# Nanobody variants against a bacterial DUF4258 domain-containing protein

Target sequence: MIDMERVTRCVASQQYCYSRHGDRERQNDALSLDEVEQCLLNGRIIEQYPDTGRGESCLVVGFSNDGKPIHAVCGNMGEKLLIITVYIPTPPKFITPFERGNPK

Starting nanobody, numbered sequentially along the chain: ELQLVESGGGLVQAGGSLTVSCAASGDISRYQLLGWSRQAPGKERELVAEITDEGMTNYADTVKGRFTISRDNAKNTLYLQMNSLKPEDTAMYYCAAVRFGPWSHKDLHWGQGTQVTVSG

The two are predicted to dock like this:
């Protein structure tokens, strides 16, 4: 199970990588690499997605230094953290950056 | 819904080679992770190999140097080349595709599996 210690350690030591989709989504929301790192280094996990046979992942919420809310879905690629997707959370799917509004 | 169908399994002598394939009914370039897992009788399913949409790969220690995962997005097909096969590689091999849709919705698909049996 991924925890925040692993997330912060991997990011601080540059032992992470982006999926192509995650990098594209970051750019679509005009988020810099530094802003995503700010999110991951100071964030917290709000959802855990258990390994049902294909690997575990989690949803991290954090904020850039200028206060942008950022969601990052993190998984693993061997010893590295894999950033699977990144976006700015907005209603109606997320009422606040911490609270999913319509789970179905 | 994405459908995954494995093929290419069979009986092979120890030390031999075999390629298994996974044909997808849709565009696999939209999936951030593709991979192969295997399950031997009486054992839990284990990861064998995985590949990202960027082409990064990871292998279980037990198969490193012997197995190679690859993908052909134009043919919507995932491959596993298995060399230097050992009896302990005997298992049902499953392919899987994972994407996270909008707002972190996980979408996971499995194939039905193809049997690989290594004698010797």
């Amino acid at each position: 199970m991924i925890d925040m210690e692993r997330v912060t350690r991997c990011v601080a030591s540059q032992q992470y990588c982006y999926s192509r989709h995650g990098d594209r989504e970051r750019q679509n929301d005009a988020l810099s690499l530094d802003e995503v790192e700010q999110c991951l280094l100071n964030g917290r996990i709000i959802e855990q997605y258990p390994d049902t046979g294909r690997g575990e992942s989690c949803l991290v919420v954090g904020f850039s230094n200028d206060g942008k809310p950022i969601h990052a879905v993190c998984g693993n690629m061997g010893e590295k953290l894999l950033i699977i997707t990144v976006y700015i959370p907005t209603p109606p799917k997320f009422i606040t950056p911490f609270e999913r509004g319509n789970p179905k | 819904e994405l459908q995954l169908v494995e093929s290419g399994g069979g009986l092979v002598q120890a030390g031999g080679s075999l390629t298994v394939s996974c044909a997808a009914s849709g565009d696999i370039s939209r999936y951030q992770l593709l991979g192969w897992s295997r399950q031997a009788p009486g054992k839990e399913r284990e990861l064998v190999a995985e590949i990202t949409d960027e082409g990064m790969t990871n292998y279980a220690d037990t198969v490193k140097g012997r197995f190679t995962i690859s993908r052909d997005n134009a043919k919507n097909t995932l491959y596993l080349q298995m060399n230097s096969l050992k009896p302990e590689d005997t298992a049902m091999y499953y392919c899987a595709a994972v994407r996270f849709g909008p707002w972190s919705h996980k979408d996971l698909h499995w194939g039905q599996g193809t049997q690989v049996t290594v004698s010797g």

Every structure and binding outcome described here comes from prediction, and none has been measured.

## W103Y+S104W

With W103Y+S104W introduced, the predicted affinity of the binder falls sharply. In the starting design, W103 of CDR3 rests against target K93 and F94 and makes a backbone hydrogen bond to target R100, while its neighbour S104 has no steady partner. The mutant cannot be placed reliably on the target, so the smaller ring at 103, the added bulk at 104 or both could be responsible.

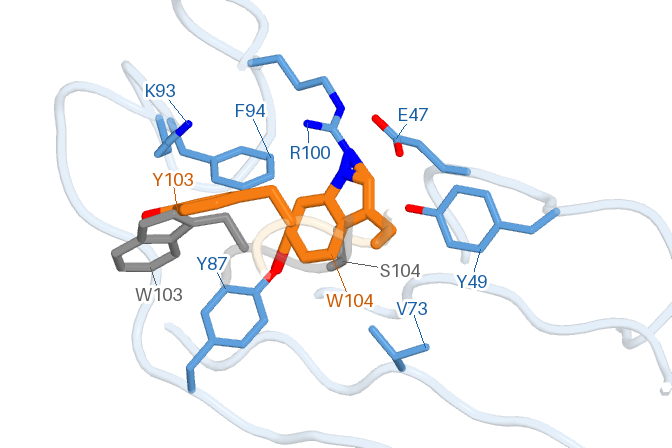
W103Y+S104W near target Y87, K93, F94 and R100, with old side chains in gray, new ones in orange and target residues in blue. Throughout, dashed lines are the polar contacts of just the one model drawn; the text follows the consensus of the predictions, so the two can differ.

## S104G

In the S104G mutant, the modelled interaction is greatly weakened, and no dependable binding pose emerges. The serine has no stable target contact to lose, so contacts do not explain the result. Glycine may leave this version of CDR3 too flexible.

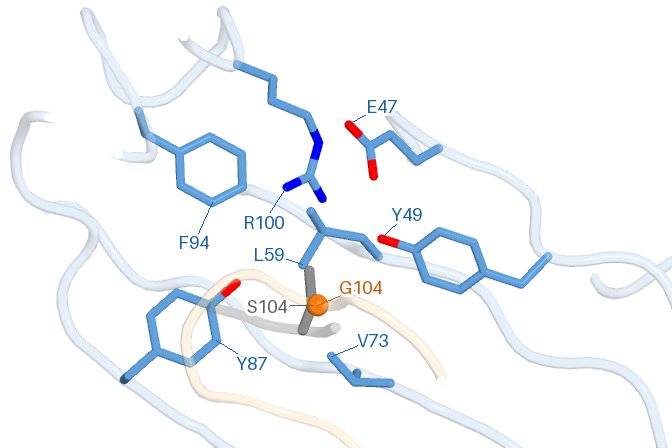
S104G with target Y49, L59, Y87 and R100.

## W103F+S104P

Our model suggests that W103F+S104P severely hinders recognition of the target. Phenylalanine offers target K93 and F94 less surface than tryptophan, and proline restricts the CDR3 backbone beside the hydrogen bond to target R100. Either could disturb the loop, but the mutant's placement is too uncertain to tell.

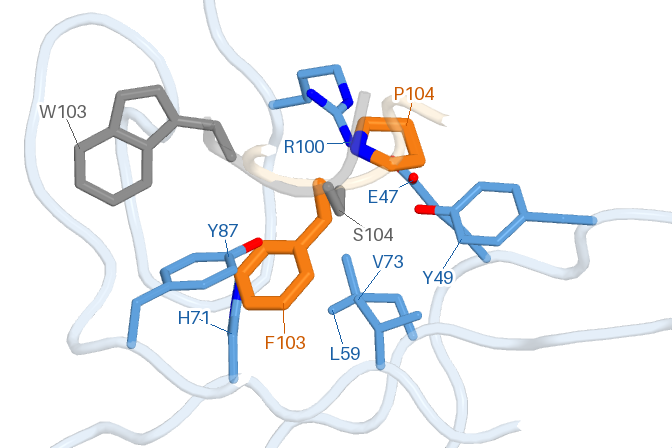
W103F+S104P laid onto the earlier design's pose, near target Y49, Y87 and R100.

## E50V

E50V leaves the binder's predicted hold far looser than that of the best design so far. E50, in CDR2, forms a salt bridge with target R54 and lies against target M77. Valine is shorter and uncharged, and the mutant finds no convincing pose. Losing the charge partner for that arginine is a likely cause.

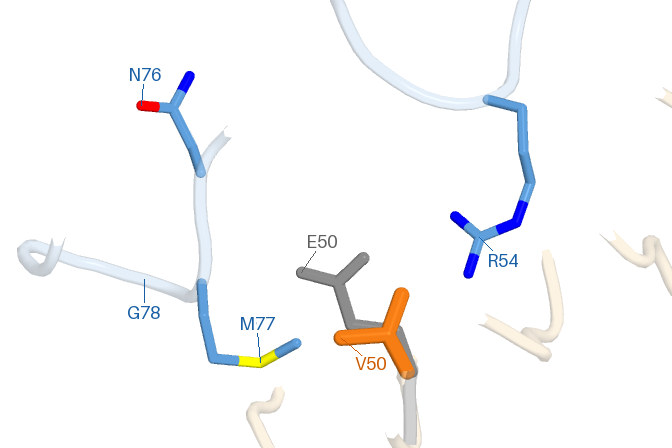
E50V laid onto the earlier design's pose, beside target R54 and M77.

## W103R

With W103R introduced, predicted affinity falls, and the binder's position becomes uncertain. The substitution replaces the aromatic surface that meets target K93 and F94 with a positive charge. Target K93 and R100 are also positive, so repulsion is a plausible explanation.

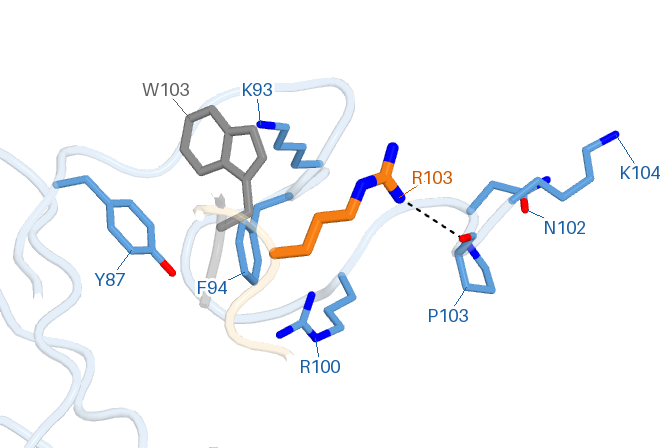
W103R among target Y87, K93, F94 and R100.

## V98L

In the V98L mutant, the computed interaction is strengthened. Both valine and leucine at this CDR3 position touch target R54, but new contacts appear further along the loop: binder F100 reaches target S57, and binder S104 hydrogen-bonds to target Y87. The longer side chain may help by adjusting how CDR3 sits. V98L is carried forward.

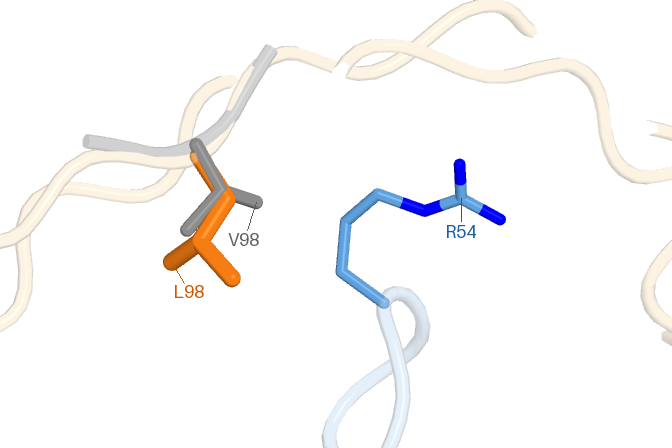
V98L beside target R54.

## D53L

Our model suggests that D53L strongly hinders recognition. D53 of CDR2 sits against target S19 and R20, hydrogen-bonds to the backbone of target R20 and H21, and bonds to R20 through its own backbone. A short carboxylate suits the exposed amides at the start of a helix. Leucine's side chain accepts no hydrogen bonds, which probably explains why no reliable complex is predicted.

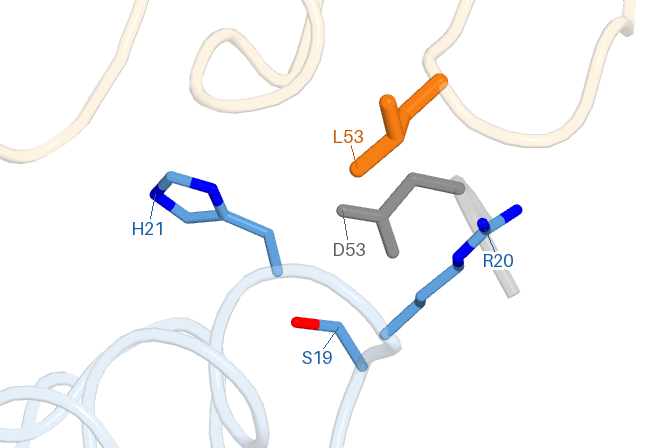
D53L with target S19, R20 and H21.

## Q32E+E54N

Q32E+E54N leaves the modelled hold much looser than that of the best design so far. In CDR1, E32 keeps the glutamine's contacts with target S19, H21 and I84, but brings a charge beside that hydrophobic isoleucine. In CDR2, N54 trades a salt bridge with target R20 for a hydrogen bond to the backbone of target Y18 and packing against S19 and R20.

Elsewhere, binder W110 gains contact with target R54 as binder L98 loses it, and binder F100 leaves target S57. Partly burying the new charge may be costly, though this mutant alone cannot separate the two substitutions.

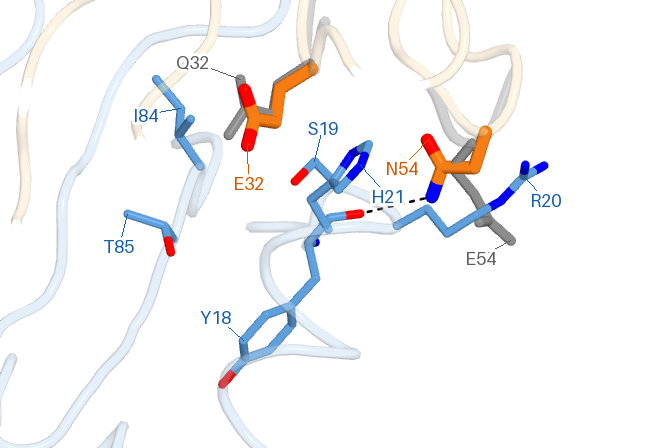
Q32E+E54N with target Y18, S19, R20, H21 and I84.

## F100L

With F100L introduced, expected affinity drops steeply. F100 of CDR3 occupies a largely hydrophobic patch formed by target Y49, S57, V73 and I84. Leucine is also hydrophobic, yet gives no trustworthy pose, suggesting that the patch needs the reach and flat shape of a phenyl ring.

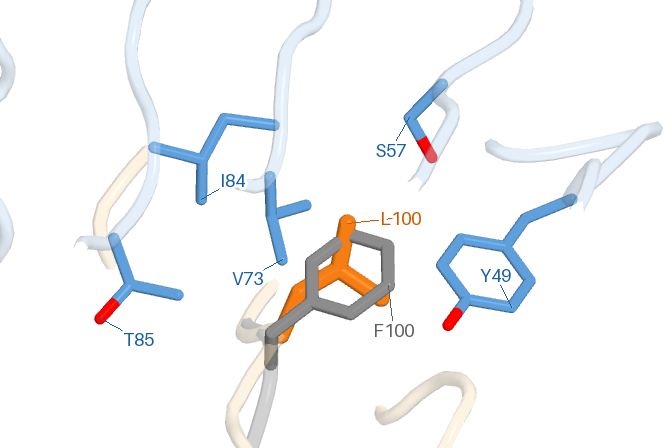
F100L among target Y49, S57, V73 and I84.

## D53E+L108I

In the D53E+L108I mutant, the predicted interaction is greatly weakened, with no settled binding pose. Glutamate keeps the charge of D53 but may overshoot the backbone of target R20 and H21. Isoleucine changes the branching of a CDR3 side chain that lies against target R54. The earlier D53L result casts suspicion on position 53, although neither substitution is isolated here.

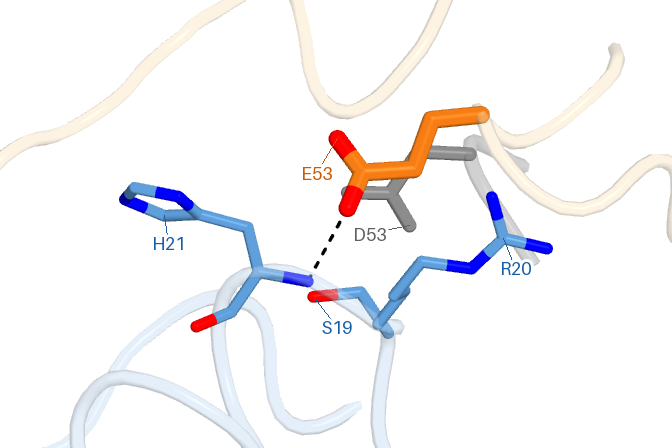
D53E beside target S19, R20 and H21.

## S104G revisited

Our model suggests that S104G has little effect on recognition once V98L is present. The serine's packing and hydrogen bond with target Y87 give way to glancing contacts with target Y49, Y87 and R100. Framework R45 and W110 gain contacts with target G53 and R54, respectively, while binder D53 loses its backbone bond to target R20 and binder L98 leaves target R54.

These shifts may offset one another. The substitution is not kept, but it shows how much an outcome can depend on the surrounding loop.

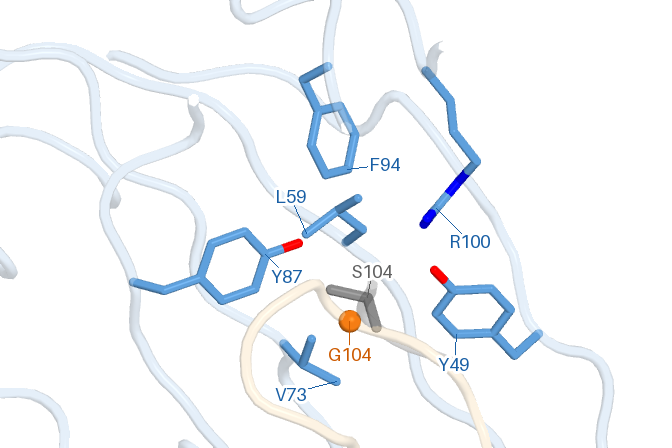
S104G near target Y49, Y87 and R100.

## W103L+L108E

W103L+L108E leaves the predicted hold tighter than that of the best design so far. L103 preserves the contact with target K93 and the backbone hydrogen bond to target R100, so neither requires an aromatic ring. E108 exchanges packing against target R54 for a hydrogen bond to target T52, and framework W110 comes to rest on that arginine.

A polar, acidic residue plausibly suits this arginine-bearing target loop, but the gain belongs to the pair. Both substitutions are carried forward with V98L.

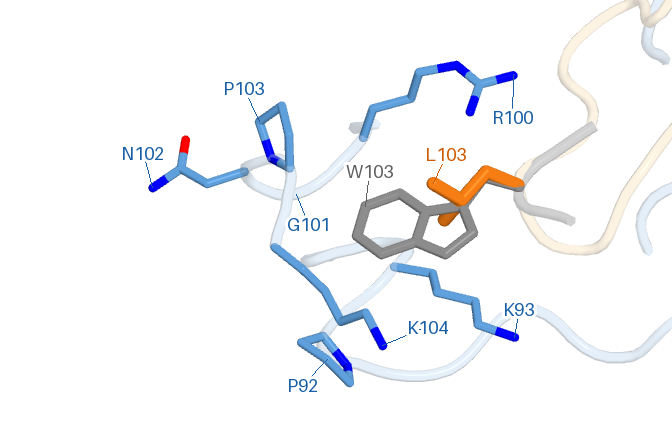
W103L with target P92, K93 and R100.

## F100W

With F100W introduced, computed affinity falls substantially. Tryptophan still meets target Y49, V73 and I84, but touches T85 in place of S57. The larger ring apparently sits differently in the patch. Together with F100L, this points to a site closely matched to phenylalanine.

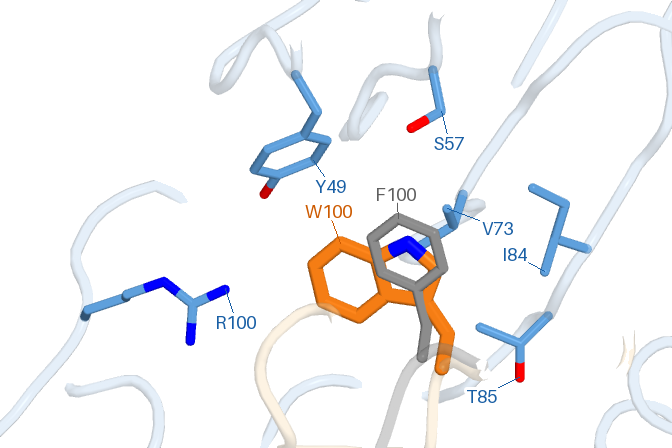
F100W among target Y49, S57, V73, I84 and T85.

## Q32W+T57F

In the Q32W+T57F mutant, the modelled interaction is severely weakened, and the binder has no well-defined position. Binder Q32 fits against target S19, H21 and I84 and hydrogen-bonds to the histidine, whereas T57 of CDR2 only grazes target M77. Crowding by tryptophan at the more engaged position seems the likelier cause, but T57F may contribute.

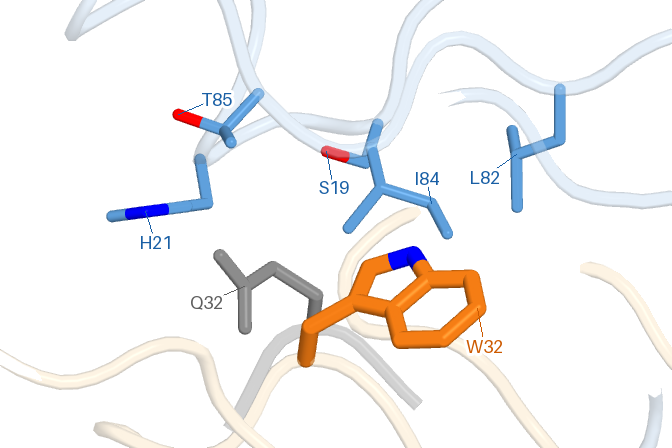
Q32W near target S19, H21 and I84.

## E54Y

Our model suggests that E54Y hinders recognition. The tyrosine spreads across target Y18, S19, R20 and D23 and hydrogen-bonds to D23, but gives up the salt bridge with target R20. Wider contact does not guarantee a better fit, and a bulky ring on this polar surface may not repay the lost charge pairing.

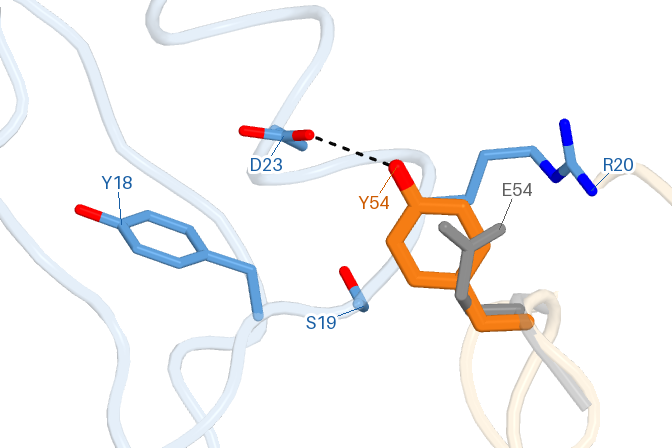
E54Y with target Y18, S19, R20 and D23.

## E54N

E54N leaves the predicted hold tighter than that of the best design so far. Asparagine also gives up the salt bridge, but hydrogen-bonds to the backbone of target Y18 while lying against S19 and R20. Framework R45 gains a bond to the backbone of target T52, and binder M56 reaches target M77.

A compact amide that engages the backbone appears to suit this site better than glutamate or tyrosine. The result also implicates Q32E in the earlier Q32E+E54N loss, although the backgrounds differ. E54N is carried forward.

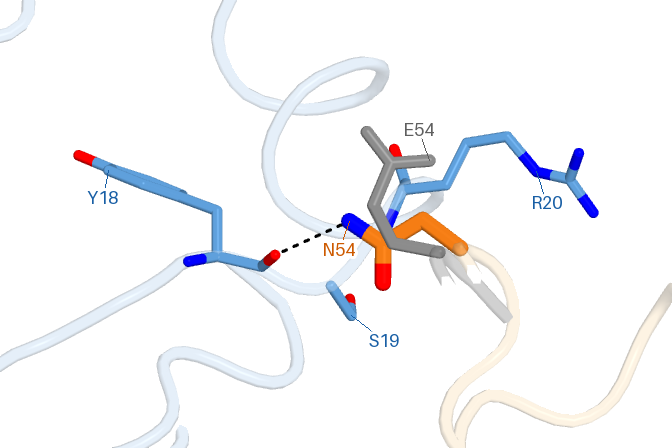
E54N beside target Y18, S19 and R20.

## L98D+E108N

With L98D+E108N introduced, predicted affinity falls sharply. D98 forms a salt bridge with target R54, which the leucine by now only brushes. However, N108 has no steady partner, and target T52 loses its hydrogen bonds from both binder E108 and framework R45. The new salt bridge may not cover those losses, or leucine may be needed to shape CDR3.

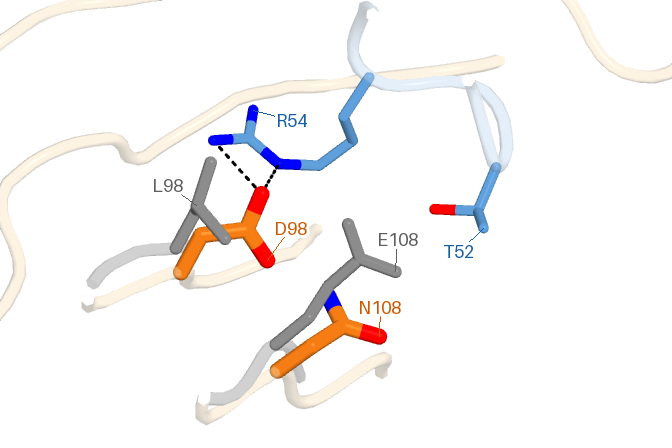
L98D+E108N with target T52 and R54.

## S104G again

In this S104G mutant, the computed interaction is essentially preserved. In the best design so far, S104 touches target L59 and Y87 and hydrogen-bonds to Y87 and R100. Glycine only skims the surface, and binder L103 also loses contact with target Y87 and F94. The contacts do not explain why this costs so little. Serine stays.

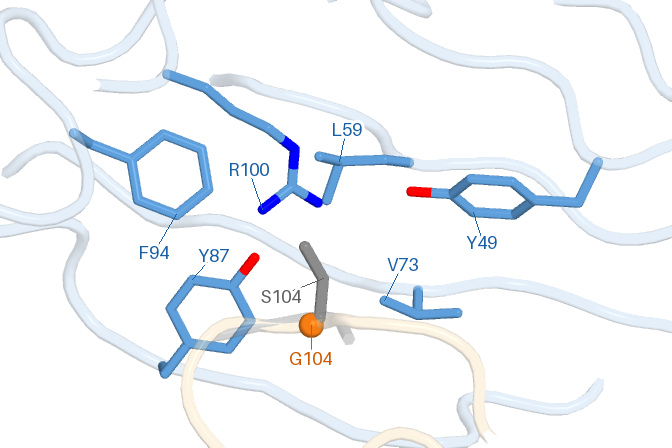
S104G among target L59, Y87, F94 and R100.

## T57M

Our model suggests that T57M does not appreciably affect recognition. Methionine, like threonine, makes only marginal contact with target M77, consistent with a position at the rim of the interface. Binder D53 loses its backbone bond to target R20 without evident cost. The substitution is not kept.

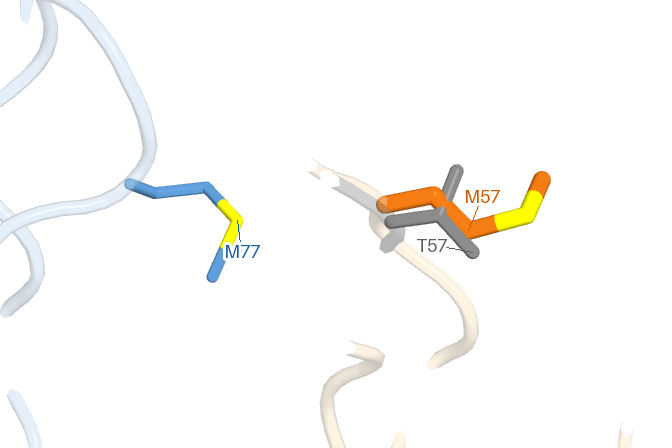
T57M beside target M77.

## E54N+V98L+W103L+L108E

The best design overall combines these four substitutions. It is predicted to bind far better than the starting nanobody, and its interface is modelled with confidence.

Final sequence: ELQLVESGGGLVQAGGSLTVSCAASGDISRYQLLGWSRQAPGKERELVAEITDNGMTNYADTVKGRFTISRDNAKNTLYLQMNSLKPEDTAMYYCAALRFGPLSHKDEHWGQGTQVTVSG

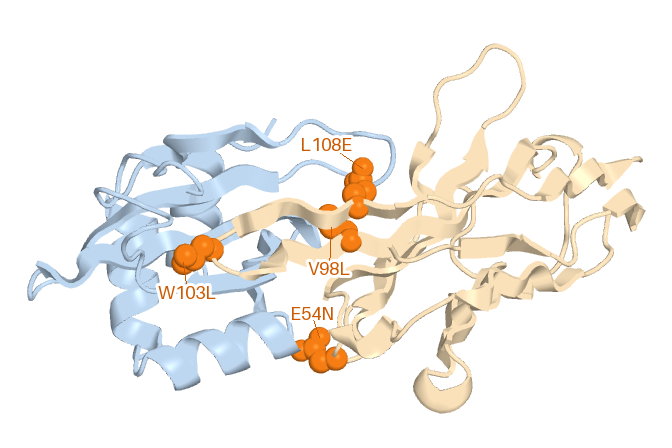
The final complex, with the target in pale blue, the binder in pale orange and side chains that differ from the start as orange spheres.

## What this target wants from a binder

The predictions favor phenylalanine at binder position 100, against target Y49, S57, V73 and I84. Both leucine and tryptophan fare much worse there. Along target Y18 to H21, they favor polar side chains with well-placed hydrogen bonds: aspartate at binder 53, asparagine at 54 and, on evidence from paired substitutions, neutral glutamine at 32.

Around target T52 to R54, the preferred binder combination is leucine at 98 and glutamate at 108, supported by framework R45 and W110. Binder E50 is worth keeping, although in the final model it rests against target M77 without its original salt bridge. Near target K93 and F94, leucine serves at binder 103 when paired with E108. Serine is the safer choice at 104, since glycine is tolerated only in some backgrounds, while 57 accepts threonine or methionine.

The predictions argue against hydrophobic replacements for binder E50 or D53, arginine at 103, tyrosine at 54 and, less certainly, added charge or bulk at 32.